The starting design is a 122-residue nanobody set against a YCII-related domain-containing protein from Devosiaceae. Every structure and binding effect described here is computed rather than measured.

Target sequence: MKFLTMVKTLNPEVARQPPQALMQAIVQLGMEAGARMTETGGMSLAGTVSTRQGQLLTDGPFAEAKEMVGGYAIYELDSDAEIVRWTERFVELHRKHWPEWDGEVTILHLQQFNMAG

Starting nanobody: EVQVVESGGGLVQPGGSLRLSCAASGFTRYFVLFRVGWYRQAPGNQHERVAIITSDGSTDYPDSVKGRFTISRDNAKNTGYLQMNSLKSEDTAVYYCATTLRGWYGAGVDWWGQGTQVTVSS

Predicted structure:
């Protein structure tokens, strides 16, 4: 089963600089996950393209990262219970190393479509 | 634990070359996610960025070293390099490697080495 997790800071005015100890712990957790975590990285808003009342609206591309900054990871795991356990461990590292951080991780199950056919 | 150690400094004559190494430990397969930068500081000055290489391989140099210095990385060895050619006395400084992880929270987090002395004199 393939999952996408997305981490988001809810109090960016307070929690702006992640501690080095937290980042080391996150890297170590990812090493423990091994091949189960297939991808990870940062997210910034590049732009939006939308339609409103029949009008095409384009905002961007942005030269600089916008405040929708966050992180993501893609996992291949056997169950929903496994991704919840990995995500709880990830969030617990913040309680230990960055207690002023308020944040959340959204967990999405990626249901792949067959695109070859 | 994530750590960074520089090596390759020394005494060299003007016009000579040196290659600095930036060995990272504790990164393993994640080293590719890090930006690697080289900085230098002469006595009485603030540090100056002399080269960066991003995870996608893009590089940047200030005019003071452009064409003479080349940054590179070997992700399999968790190592960055600074090739310094056509060295001048003005290049005399302590050289620092820093690795930066950015993207999970917006602000970058740096791991700095202890520095390696480069002295260019006849």
């Amino acid at each position: 089963m393939k999952f996408l997790t997305m981490v988001k800071t809810l109090n960016p005015e307070v929690a702006r600089q992640p501690p080095q100890a937290l980042m080391q712990a996150i890297v170590q957790l990812g090493m423990e996950a091994g091949a189960r975590m297939t991808e990870t990285g940062g997210m910034s808003l590049a732009g939006t393209v939308s339609t409103r009342q029949g009008q095409l609206l384009t905002d961007g591309p942005f030269a600089e990262a916008k405040e929708m900054v966050g992180g993501y990871a893609i996992y291949e795991l056997d169950s929903d219970a496994e991704i919840v356990r990995w995500t709880e461990r990830f969030v617990e590292l913040h309680r230990k190393h960055w207690p002023e951080w308020d944040g959340e991780v959204t967990i999405l199950h990626l249901q792949q479509f067959n695109m070859a056919g | 634990e994530v750590q960074v150690v520089e090596s390759g400094g020394g005494l060299v004559q003007p016009g000579g070359s040196l290659r600095l190494s930036c060995a990272a430990s504790g990164f393993t397969r994640y080293f590719v996610l890090f930006r690697v930068g080289w900085y230098r500081q002469a006595p009485g000055n603030q540090h100056e960025r002399v080269a960066i290489i991003t995870s996608d391989g893009s590089t940047d140099y200030p005019d003071s070293v452009k064409g003479r210095f080349t940054i590179s990385r070997d992700n399999a060895k968790n190592t960055g390099y600074l090739q310094m050619n056509s060295l001048k006395s003005e290049d005399t400084a302590v050289y620092y490697c820093a690795t930066t992880l950015r993207g999970w929270y917006g602000a970058g987090v740096d791991w700095w080495g202890q520095g390696t002395q480069v002295t260019v004199s006849s």

Numbering runs sequentially along each chain, without an antibody scheme. The binder sits mainly on its CDR3 loop: W104 lies against target M23, I26 and G71, Y105 reaches target P18, H94, W98 and W101, and residues 107 to 111 follow the target from Q17 to M23. In CDR1, Y30 rests on target V27, G30, M31 and M37. Each candidate is made from the best design so far, called the parent.

The first candidate changes W to Y at both positions 104 and 111. Besides its packing, W104 hydrogen-bonds to target T40, while W111 touches target Q20 and M23. The predicted affinity exceeds the parent's, and both substitutions are kept. The binder shifts. Y104 retains the bond to target T40, adds one to the backbone of Y72, and nestles among target V7, G41, G71 and F90, while Y111 meets target Q24 and V27. Tyrosine's slimmer ring and hydroxyl may suit the target's strands, though neither substitution can be credited alone.

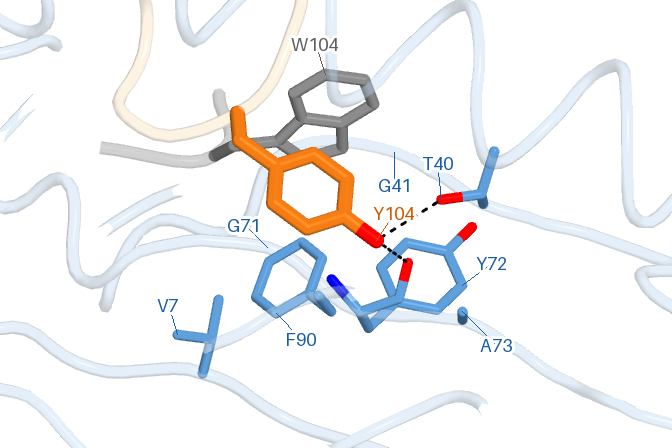
W to Y at position 104, with the old side chain gray, the new one orange, and target residues including V7, T40, Y72 and F90 blue. Each close-up shows one of several predicted models, with close polar atoms joined by dashes; the text follows the consensus of the predictions, so the two can differ.

Next comes F to K at position 34, where the CDR1 phenylalanine leans on target M31. So edited, the binder is expected to bind far less strongly, and the parent stays. No reliable pose emerges. A charged lysine is probably a poor replacement for a ring beside a nonpolar patch of helix.

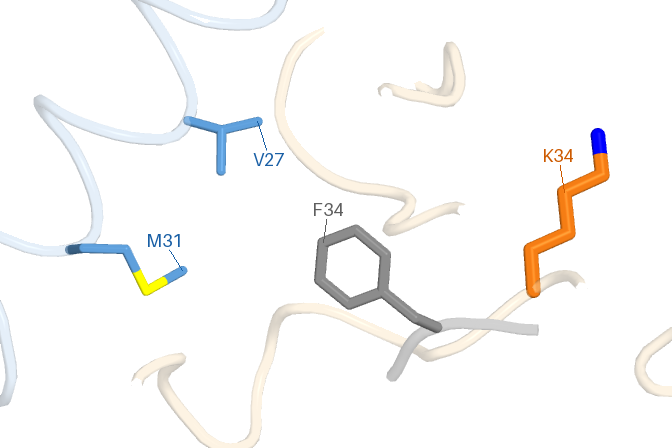
F to K at position 34, near target V27 and M31.

D to G at position 110 alters a residue whose backbone hydrogen-bonds to target Q20 and Q24. The modelled hold becomes much looser, so aspartate remains. The binder can no longer be placed with confidence. Glycine could make the same backbone bonds, but its flexibility may unsettle the loop that presents them.

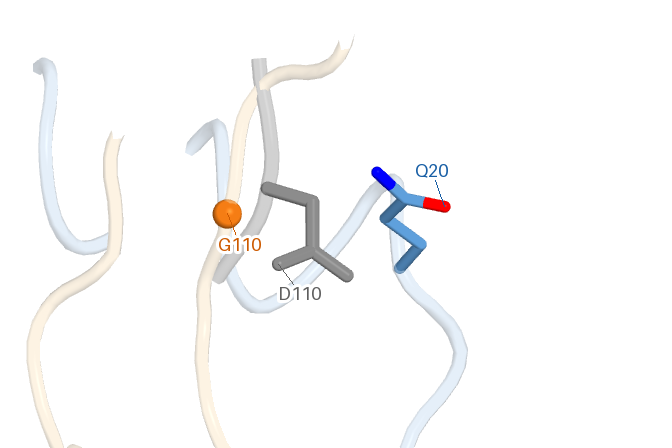
D to G at position 110, beside target Q20.

Another candidate pairs A to S at position 107 with V to L at position 109. A107 touches target P18 and M23, and V109 touches target M23, Q24 and V27. The pair is predicted to weaken binding greatly and is dropped. Its pose is uncertain. Serine may be too polar for this surface, or leucine too long.

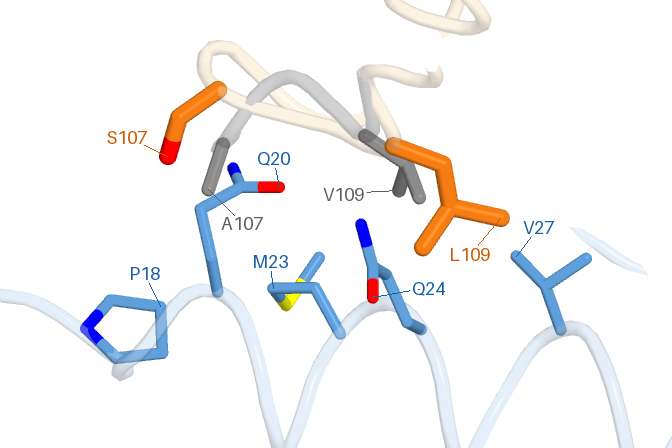
A to S at position 107 and V to L at position 109, laid onto the parent's pose by target P18, M23, Q24 and V27.

D to E at position 110 lengthens the residue whose backbone bonds to target Q20 and Q24. Computed binding moves upward, and this becomes the parent. Those bonds persist and Y104 gains target I26, while F27 and F34 ease off target M31 and Y30 loses a bond to the backbone of target G34. These contacts do not clearly explain the gain.

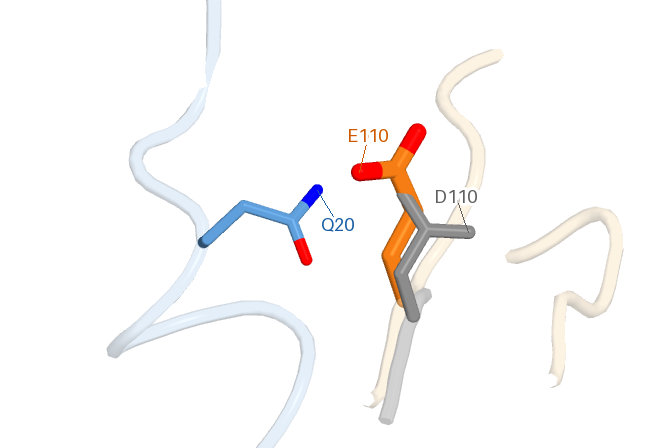
D to E at position 110, beside target Q20.

Y to R at position 30 comes with G to A at position 106. Y30 rests on target M31, and G106 just grazes target V69. The predicted affinity trails the parent's by a wide margin, so neither is kept. There is no dependable pose to inspect. Arginine may pack poorly against the helix, or the CDR3 turn may need glycine.

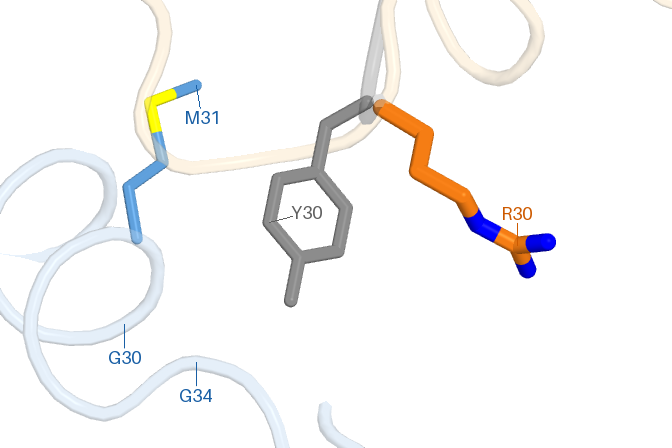
Y to R at position 30, laid onto the parent's pose near target G30, M31 and G34.

The next pair is F to L at position 27 and V to M at position 109. F27 skims target M31, while V109 sits against target M23, Q24 and V27. With these substitutions the binder is expected to bind much less strongly, and the parent stands. Its placement is unresolved. Both candidates with a longer residue at 109 fare badly, suggesting a snug site, but each carries a second substitution.

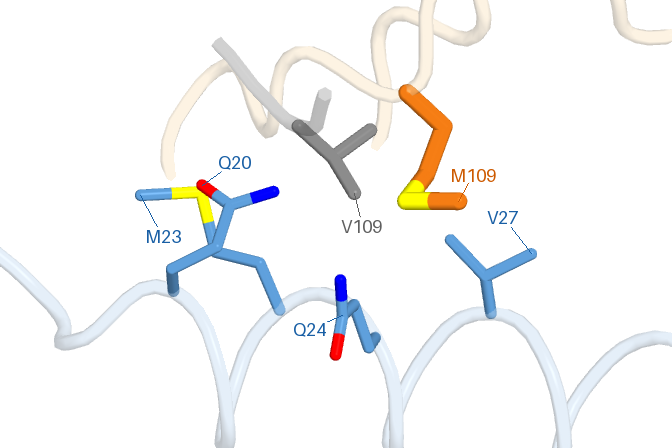
V to M at position 109, among target Q20, M23, Q24 and V27.

R to H at position 29 accompanies G to E at position 108. R29 brushes target G34 and A35, and the G108 backbone bonds to target Q20. The modelled hold is tighter, and both carry forward. H29 only skims target M31 and G34, E108 keeps the backbone bond, and Y30 settles onto target V27 and G30. Better seating of CDR1 or a less flexible CDR3 could be responsible.

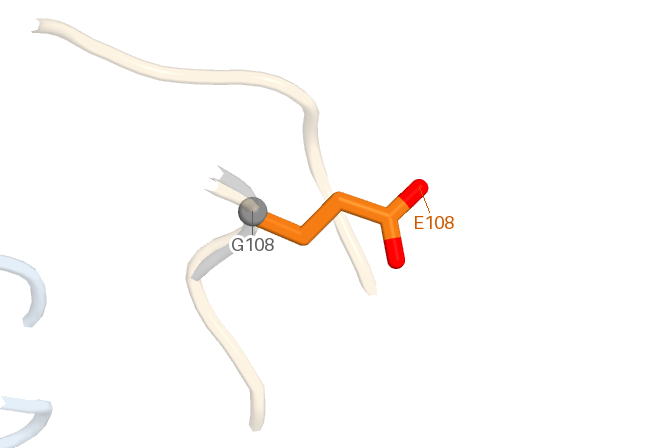
G to E at position 108, with no target residue close enough to draw.

L to Y at position 101 enlarges a CDR3 residue that scarcely reaches target V27. This is predicted to weaken binding sharply, so leucine stays. The tyrosine does press on target V27, but E110 loses its bond and packing with target Q20, and framework V2 leaves target Q28. The ring may wedge neighboring contacts apart.

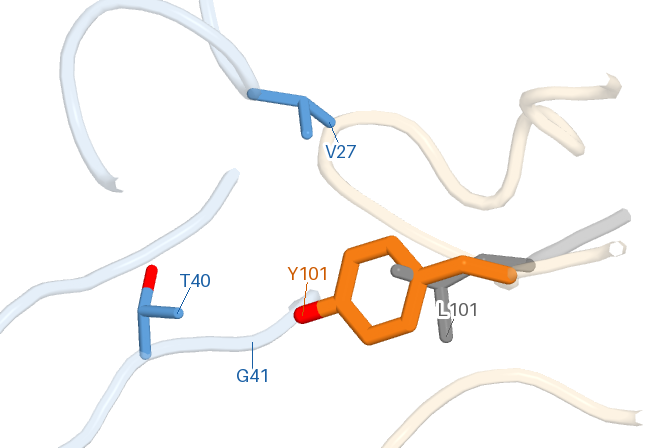
L to Y at position 101, near target V27, T40 and G41.

E to Y at position 110 replaces a glutamate that lies against target Q20 and bonds through its backbone to target Q20 and Q24. In the model, binding moves upward, giving a new parent. Y110 keeps these contacts, and F34 now meets target V27. A broad ring may cover the glutamine better or steady the loop.

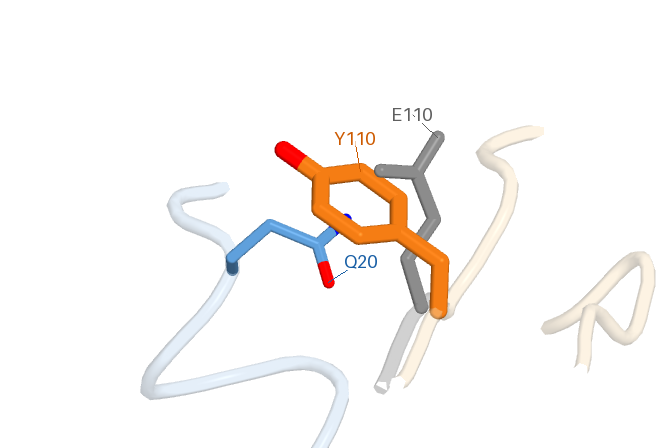
E to Y at position 110, beside target Q20.

With Y to I at position 105, the outgoing tyrosine touches target V7, P18 and W98, hydrogen-bonds to target H94, and pairs backbones with target G70. The predicted affinity falls far below the parent's, and tyrosine is retained. No trustworthy pose is found. Isoleucine lacks both ring and hydroxyl, so it probably cannot fill this pocket or bond to the histidine.

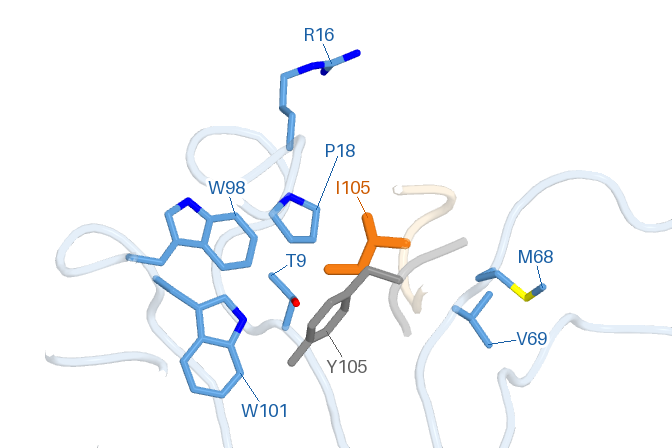
Y to I at position 105, with target residues including P18, W98 and W101.

H to S at position 29 is combined with G to A at position 106. H29 lightly touches target M31 and G34, and G106 has no steady partner. This binder is expected to bind far less strongly and is set aside. Its pose is unclear. Alanine at 106 is shared with an earlier poor candidate, which hints that the loop needs glycine without proving it.

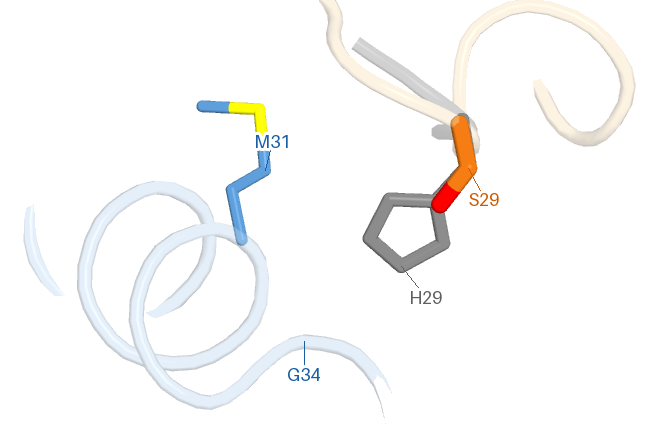
H to S at position 29, laid onto the parent's pose near target M31 and G34.

F to V at position 27 joins Y to F at position 110. F27 grazes target M31, while Y110 covers target Q20 and makes the backbone bonds described above. The modelled hold is looser, so the parent remains. Both new residues keep their predecessors' contacts, but Y30 leaves target V27 and G30, V2 trades target Q28 for M31, and F34 gains target M31. CDR1 may sit less well, though the missing hydroxyl could also matter.

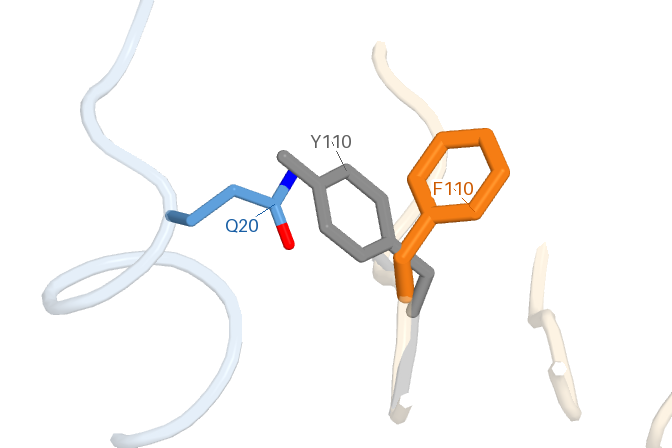
Y to F at position 110, beside target Q20.

Y to S at position 110 removes the ring lying against target Q20. This is predicted to weaken binding greatly, and tyrosine stays. Serine preserves the backbone bonds but loses the packing. F34 also leaves target V27, and V2 moves from target Q28 to M31. With glycine also poor, and glutamate and tyrosine successively better than aspartate, side-chain size appears to help here.

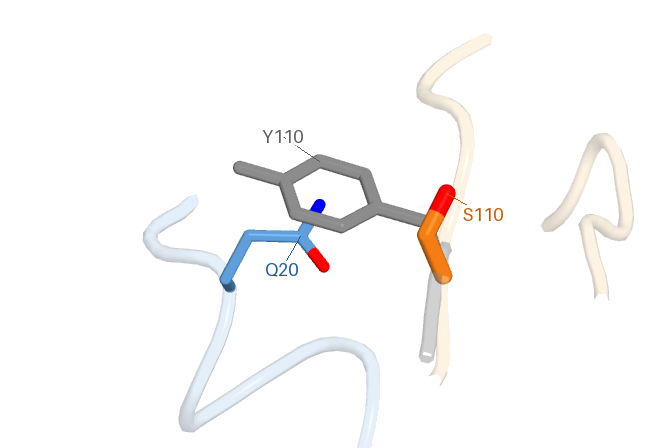
Y to S at position 110, beside target Q20.

L to V at position 101 is paired with G to N at position 103. L101 only brushes target V27, as G103 does target M23 and G42. Computed binding moves steeply downward, and neither is adopted. The model settles on no firm pose. Such faint contacts explain little, but asparagine may crowd the interface, or either substitution may reshape CDR3.

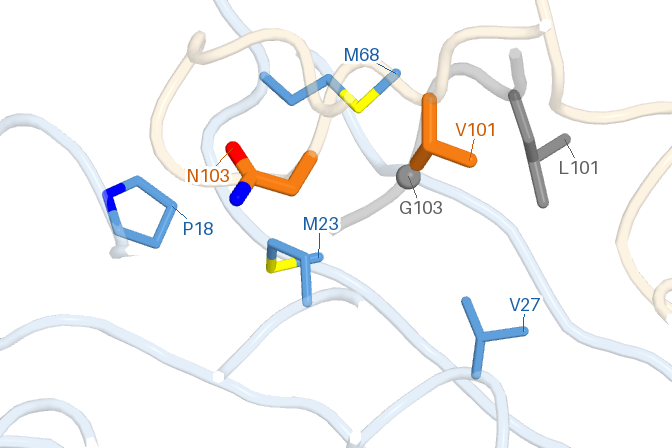
L to V at position 101 and G to N at position 103, near target P18, M23, V27 and M68.

Y to T at position 105 comes with Y to Q at position 111. Y105 occupies the pocket by target H94 and W98, and Y111 rests on target Q24. The predicted affinity is far short of the parent's, so both tyrosines remain. No convincing pose results. The isoleucine candidate suggests that losing Y105 could suffice, although position 111 may contribute.

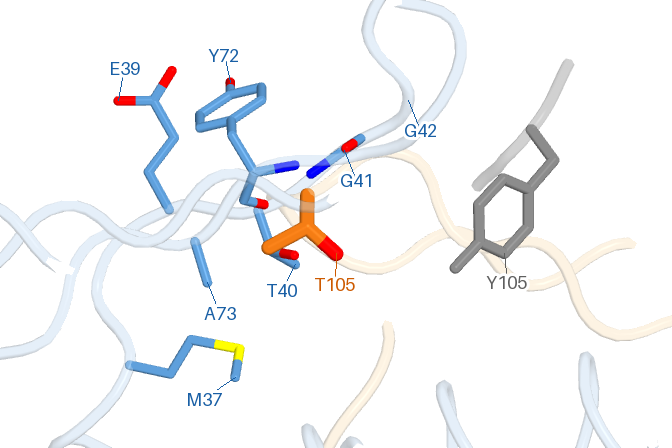
Y to T at position 105, laid onto the parent's pose, with target residues including T40, G41 and Y72.

The best design overall carries H29, Y104, E108, Y110 and Y111, and is predicted to bind far better than the start, with a confidently modelled interface.

Its sequence: EVQVVESGGGLVQPGGSLRLSCAASGFTHYFVLFRVGWYRQAPGNQHERVAIITSDGSTDYPDSVKGRFTISRDNAKNTGYLQMNSLKSEDTAVYYCATTLRGYYGAEVYYWGQGTQVTVSS

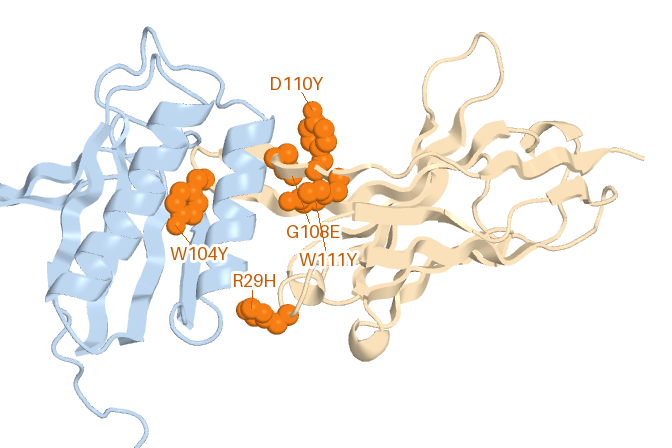
The final complex, with the target pale blue, the binder pale orange, and side chains that differ from the start as orange spheres.

The predictions favor an interface carried by CDR3. Tyrosine at 104 packs into the target's strands and bonds to T40 and Y72, while tyrosine at 105 fills the pocket by target P18, H94 and W98. Along the target helix, they favor small nonpolar residues at 107 and 109, backbone bonds from 108 and 110 to the target's glutamines, and a large side chain at 110, with tyrosine the best tried. Binder aromatics at 30, 34 and 111 cover the helix from target Q24 to M31. Single substitutions argue against lysine at 34, tyrosine at 101, isoleucine at 105, and glycine or serine at 110. Paired ones suggest, less certainly, avoiding arginine at 30 and longer side chains at 109, and leaving the glycines at 103 and 106 in place.